Mutational analysis of a nanobody modelled against a Streptomyces excisionase

A proline just beyond the end of a helix was the most distinctive residue of the site examined on this Streptomyces excisionase. The helix presented glutamates followed by alanines and branched hydrophobic residues, and a short glycine-glutamate loop lay nearby.

Target sequence: MPSPLLTDIYAAALSVKQRPATVRKWVNRGELTHHGYDHRRRVVVDLEELQALVIAKQTPQDVNAA

Starting nanobody (VHH, 116 residues): QLQLVESGGGLVQAGGSMRLSCAASGTSRIYAWGWHRQAPGKQRELVAKIIGTRPDYDDSVKGRFTISRDNTKNTVYLQMNSLKVEDTAVYYCAAVPVSFGARYYWGQGTQVTVSS

This is the structural model for those sequences.
Amino acid sequence: MPSPLLTDIYAAALSVKQRPATVRKWVNRGELTHHGYDHRRRVVVDLEELQALVIAKQTPQDVNAA
Amino acid sequence: QLQLVESGGGLVQAGGSMRLSCAASGTSRIYAWGWHRQAPGKQRELVAKIIGTRPDYDDSVKGRFTISRDNTKNTVYLQMNSLKVEDTAVYYCAAVPVSFGARYYWGQGTQVTVSS
């Protein structure tokens, strides 16, 4: 079931150990879907999509167990 | 389980064109697609990837290869033009789904052979 886990870019960035500016850049480039704004006018994104994006930016060898 | 099936490979003369396809099984939503290749005795290398609407290419194929996707068919394509003998390799599609513990999934590969 594809239920989005929506949150603002600050919480999202924290969850994947990235800077908010980096997540915002991904949204601006069309790599991450813009899900509108919250009540504080922060960009909202889908956490499952963000996790997939992080994996997609790594080489396959980088995701292997150590 | 996500399964990827490549098609479209084969034998082509240098200077020719070929289109590869890769379809994902089921109804999985694919976030990102990639094409990799491996020539005999060499490491597998990235050829092209597409994240959202943004493609990215290895320098050796820029201007000759085009990656595209059709989300309604859960399919990625690689249009290969102006083929050279050095493009000969097994081509693998790769996909990162949105769900199912996001990770790379790989197809079994399709052989592309470019002859003079």

None of these binders was made or assayed, so all structures and binding effects are predictions. Residues were numbered sequentially along each chain, not by an antibody scheme. Each variant was built on and compared with the template, the best design up to that point. The starting design had no reliably predicted binding mode.

(1) R29H+A102Y ranked worse than the starting design. The mutations removed a positive charge from CDR1 and added an aromatic ring to CDR3. Neither design could be placed on the target with confidence, so no contact explained the decline.

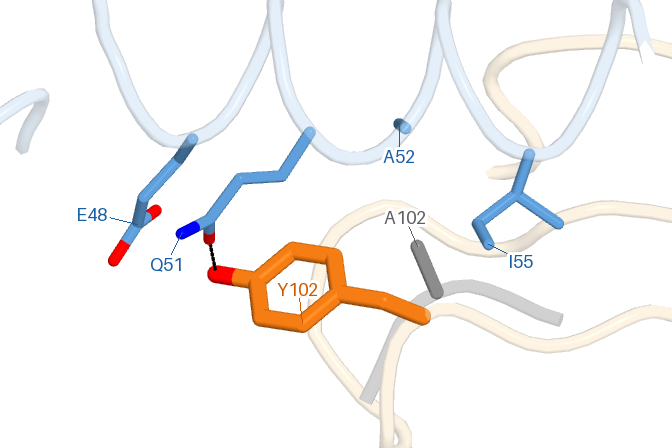
Binder mutation A102Y, with the old side chain in gray, the new one in orange and target E48, Q51, A52 and I55 in blue. In every panel, a dashed line is a polar contact in that particular model; the text counts only contacts that most of the models share.

(2) With R29S+R54H+R103K+Y104Q, computed binding went down. Each CDR lost an arginine and CDR3 also lost a tyrosine, but the binding mode remained uncertain and no single mutation could be blamed.

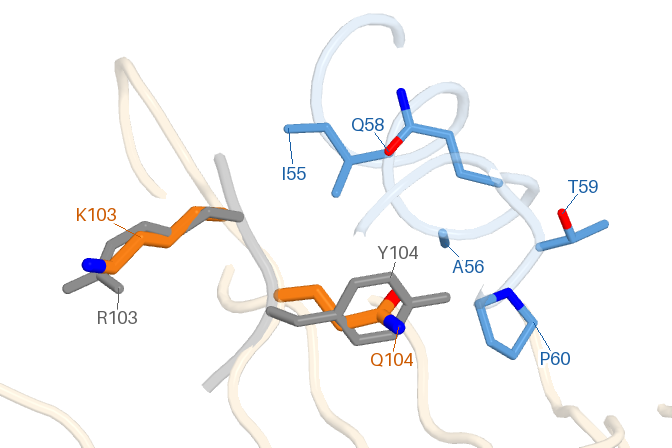
Y104Q and R103K with target I55, A56 and P60.

(3) A102P was predicted to be neutral and was not retained. Proline restricts the backbone, yet introducing it into CDR3 did not by itself settle the nanobody on the target.

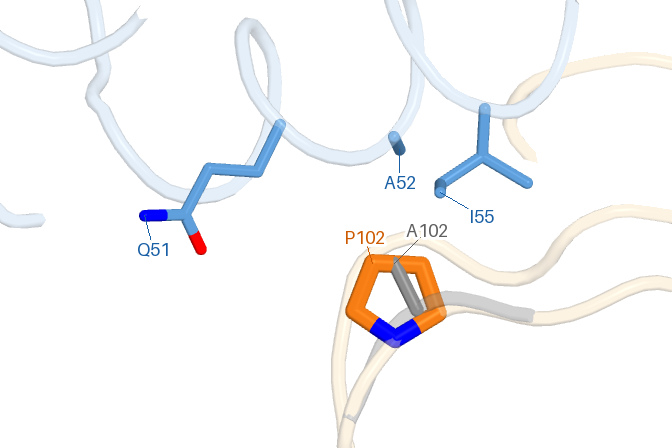
A102P with target Q51, A52 and I55.

(4) R29G+V96F+P97Y+Y104Q was expected to reduce affinity. Two aromatic residues entered CDR3 as another left, and CDR1 gained a flexible glycine. The modelled complex was too uncertain to supply a cause.

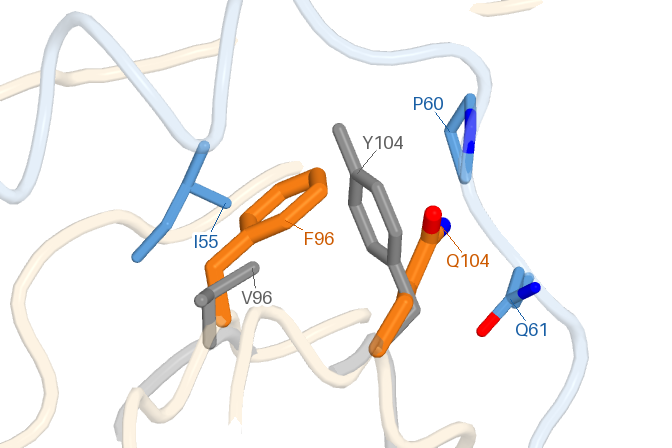
Y104Q and V96F with target I55, P60 and Q61, the old binder superposed on the new pose.

(5) T53V+V98Y ranked about level with the starting design, which remained the template. Contacts could now be assigned: binder Y98 lay against target E49, and binder V53 grazed target G30. They brought no evident net gain.

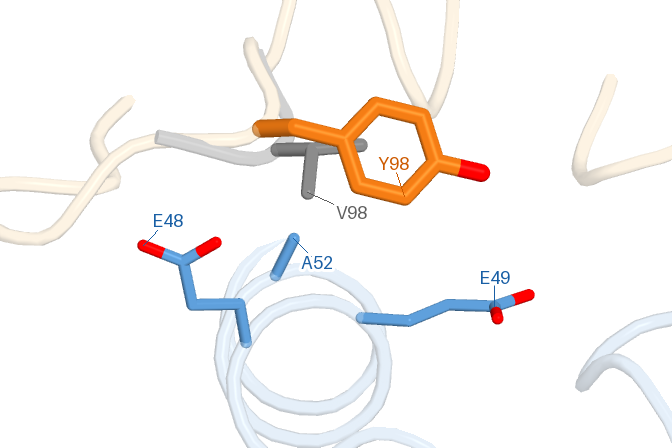
V98Y with target E48, E49 and A52.

(6) S99V was predicted to be beneficial and became the template. A small polar residue in CDR3 gave way to a branched hydrophobic one, and the previously uncertain complex took on a defined arrangement. Binder V99 made only marginal contact with target E48, which seemed too little to explain the gain. Valine may instead have favored a loop shape suited to the helix.

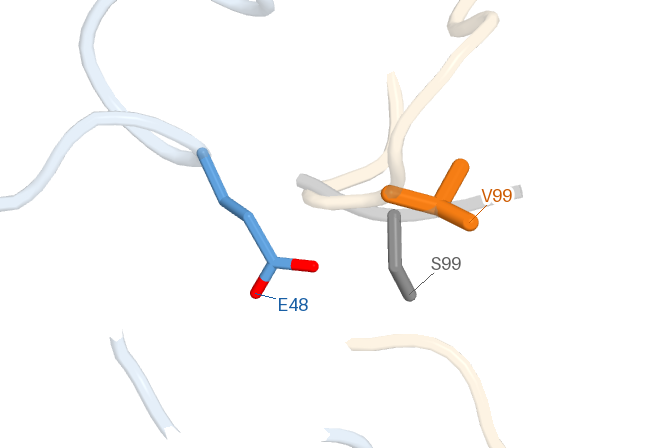
S99V with target E48.

(7) A32P+F100L+A102P+Y104F ranked far worse than the new template. In that template, binder F100 rested on target E48, while binder Y104 covered target I55, A56 and P60 and hydrogen-bonded to the A56 backbone. The variant lost this defined binding mode. Removal of the tyrosine hydroxyl and backbone strain from the prolines were both plausible causes.

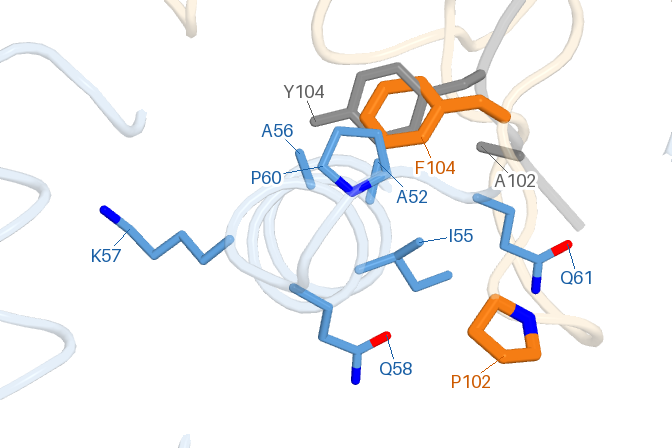
Y104F and A102P with target A52, I55, A56 and P60.

(8) Computed binding went down sharply with R54G+D56F+R103K+Y104M. Binder R54 had lain against target R29 and E31, and binder D56 had been near target E31. The mutations removed the like-charge pairings of arginine with arginine and aspartate with glutamate, yet no dependable complex resulted. Any electrostatic relief may have been outweighed by the lost packing of binder R54 and Y104.

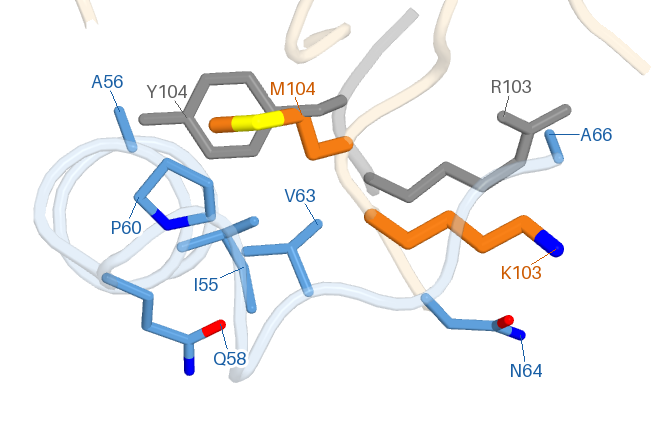
Y104M and R103K with target I55, A56, P60 and V63.

(9) R54Y+Y104L was expected to give a weaker binder. Its position on the target was again uncertain. Leucine kept position 104 hydrophobic but lacked the flat ring and hydroxyl that had met the end of the target helix, although the CDR2 mutation could also have contributed.

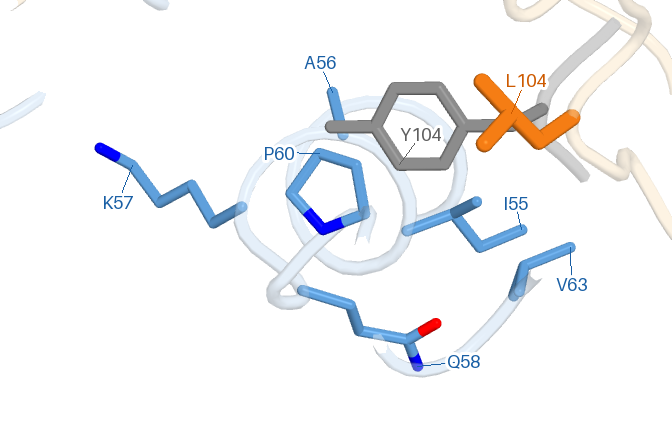
Y104L with target I55, A56 and P60.

(10) I51L+T53Q+F100Y+A102P was expected to enhance affinity, and all four mutations were carried forward. Binder residue 51 moved from target E31, L53 and A56 to A56 and K57, while binder Q53 kept a main-chain hydrogen bond to target G30. Binder P102 sat against target Q51 and A52, where alanine had only brushed the helix, but residue 100 loosened its contact with target E48.

Elsewhere, binder R29 switched its salt bridge from target E49 to D46, binder Y31 gained packing against target A56, and binder Y104 added a hydrogen bond to the target Q58 backbone. A closer fit along the helix may have accounted for the gain, though no mutation could be credited individually.

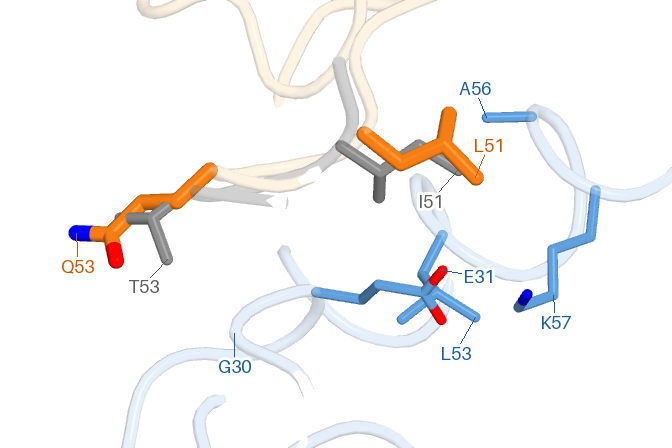
I51L and T53Q with target G30, E31, L53, A56 and K57.

(11) R29S+L51P was predicted to be strongly deleterious. Serine could not reproduce the salt bridge to target D46, and proline replaced the leucine that had contacted target A56 and K57, possibly distorting CDR2 as well. The variant could no longer be placed reliably.

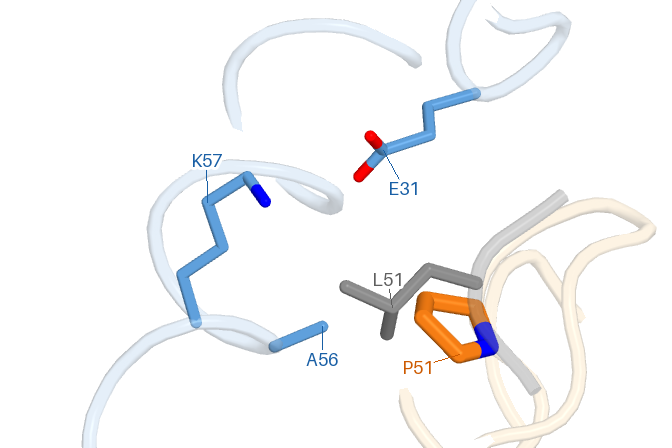
L51P with target E31, A56 and K57.

(12) R54G+V99S ranked worse. Binder R54 had packed against target R29 and formed a salt bridge with target E31, whereas glycine made no stable contact. The neighboring bond from binder Q53 to target G30 also disappeared. Contacts at position 99 changed little, but undoing the favorable mutation of variant 6 probably added to the cost.

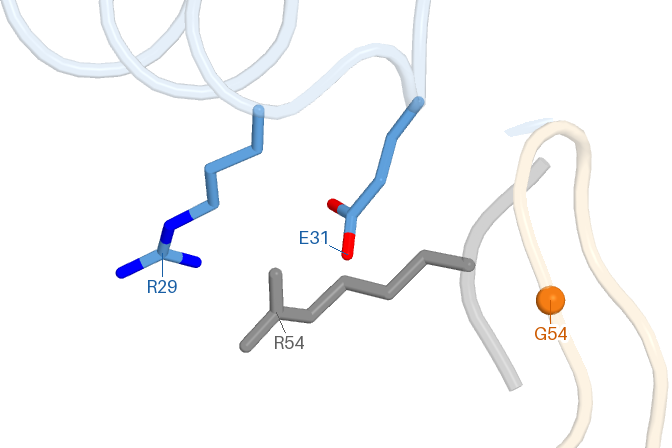
R54G with target R29 and E31.

(13) Y31I+V98L+P102N+Y104R was expected to reduce affinity greatly. Binder Y31 had hydrogen-bonded to the target E31 backbone and reached across target E49, A52, L53 and A56, whereas isoleucine met only L53. The nanobody shifted, with binder R104 forming a salt bridge to target D62 and both N102 and R104 bonding to the target Q61 backbone. These new bonds to the target's tail apparently did not compensate for the contacts lost at the center of the site.

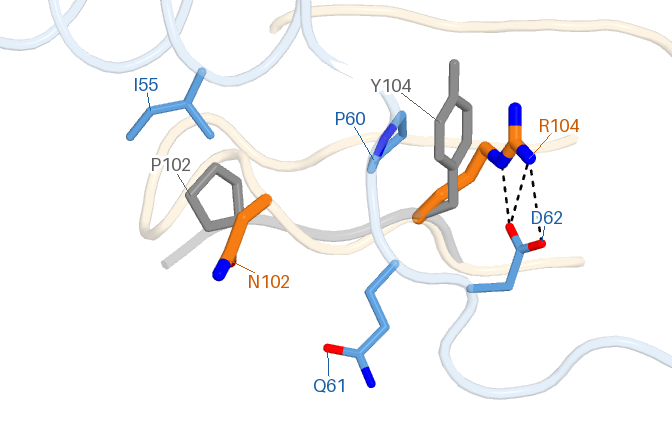
Y104R and P102N with target I55, P60, Q61 and D62, the old binder superposed on the new pose.

(14) With P102Q+Y104W, computed binding went up, and this variant became the template. Binder Q102 stayed against target Q51 and added a hydrogen bond to the target E48 backbone, while binder V99 settled onto E48. Binder W104 covered target A56 and P60 without the hydrogen bonds that tyrosine had made. Those bonds were therefore dispensable in this setting, perhaps because the broad indole suited the nonpolar surface, although the two mutations were not separated.

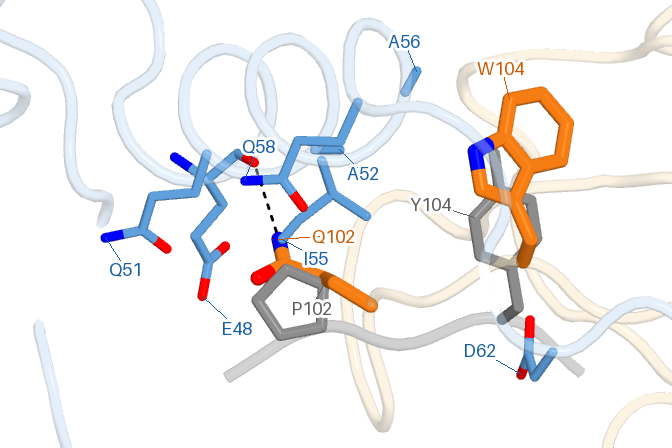
Y104W and P102Q with target E48, Q51, I55 and A56.

(15) R29T+L51Q+G52N+R54I was predicted to be deleterious. Binder N52 hydrogen-bonded to target G30, T33 and E49, where glycine had made scant contact, and I54 removed the like-charge pairing with target R29. However, binder residue 51 left target K57 for A56, and binder Q53 lost its main-chain bond to target G30. The added polar contacts may not have repaid the cost of shedding water.

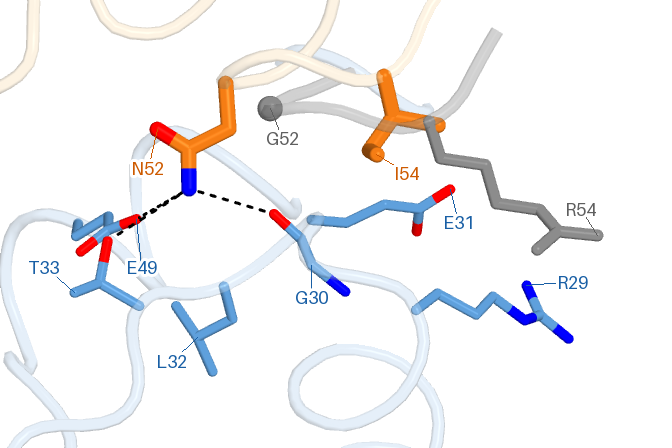
R54I and G52N with target R29, G30, E31, T33 and E49.

(16) Q53G+V99S+Q102P+W104F was expected to yield a much weaker binder. Binder G53 preserved the main-chain bond to target G30. In CDR3, S99 only skimmed target E48, P102 gave up the hydrogen bond to that residue, and F104 contacted target I55 and A56 but no longer P60. Loosening at both ends of the helix was a likely explanation.

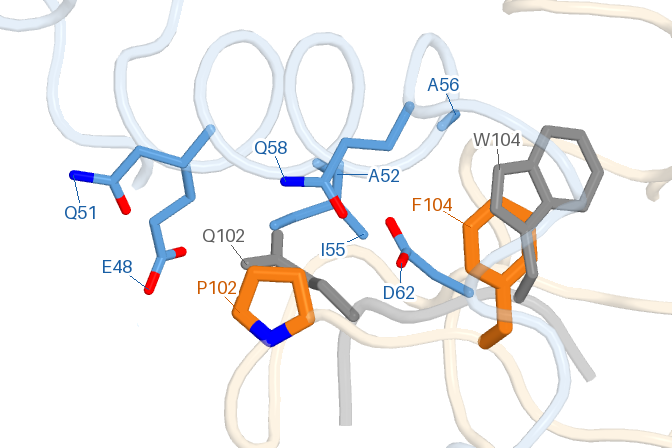
W104F and Q102P with target E48, Q51, A52, I55 and A56.

(17) G52L+R54K+Q102L+R103K left computed binding essentially unchanged, and the template was kept. Binder L52 gained packing against target E31 and L32, and both lysines made much the same contacts as the arginines. The added packing may have offset the loss of hydrogen bonds to the backbone of target E48 and G30.

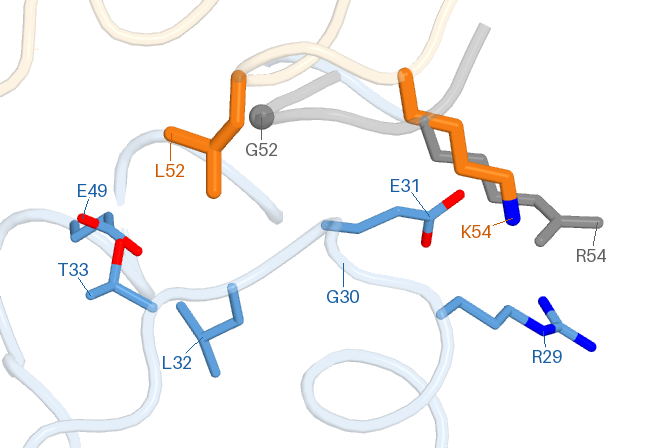
R54K and G52L with target R29, E31 and L32.

(18) R29K was predicted to be neutral and was not adopted. In this template, binder R29 only grazed target D46, and lysine made no persistent contact, consistent with a peripheral position.

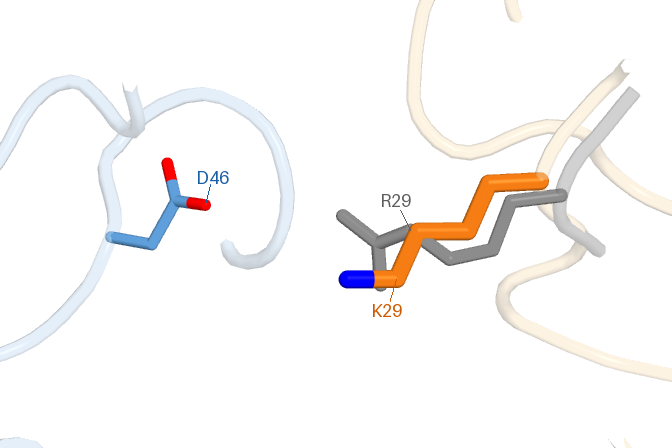
Binder R29K with target D46.

(19) L51I+W104Y ranked far worse. The mutations replaced the leucine against target K57 and the tryptophan over target A56 and P60, and the binding mode became uncertain. Both restored residues had been compatible with a defined complex in variant 6, so their effect seemed to depend on the surrounding sequence. The contacts did not explain the size of the loss.

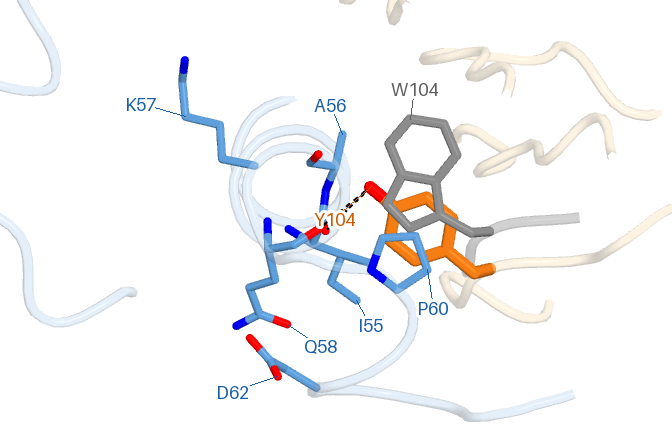
W104Y with target I55, A56, K57 and P60.

The best design overall was variant 14, which carried I51L+T53Q+S99V+F100Y+A102Q+Y104W. It ranked far better than the starting design, and its interface was predicted with moderate confidence.

Final sequence: QLQLVESGGGLVQAGGSMRLSCAASGTSRIYAWGWHRQAPGKQRELVAKILGQRPDYDDSVKGRFTISRDNTKNTVYLQMNSLKVEDTAVYYCAAVPVVYGQRWYWGQGTQVTVSS

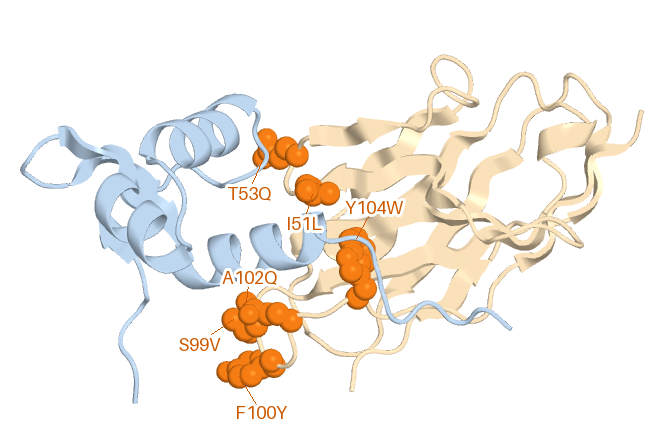
The final complex, with the target in pale blue, the binder in pale orange and side chains that differ from the start as orange spheres.

The predictions favored large aromatic residues on the target's nonpolar surface. Binder Y31 spanned the E31 loop and the helix face, and binder W104 covered target A56 and P60. They were supported by binder V96 on target A52, I55 and A56 and by framework W106 on target P60 and V63. Near target E48, the favored design placed valines at binder positions 98 and 99 and a hydrogen-bonding glutamine at 102. In CDR2, it used L51 against target K57, a main-chain bond from position 53 to target G30, and a long side chain at 54 against target R29 and E31.

The predictions disfavored serine at binder position 99, as well as variants with proline at 32 or 51, glycine at 54, or smaller or nonaromatic residues at 31 and 104. Extra hydrogen bonds did not reliably improve computed binding. Only V99 was shown to help as a single mutation, so the other preferences remained inferences from combined mutations and modelled contacts.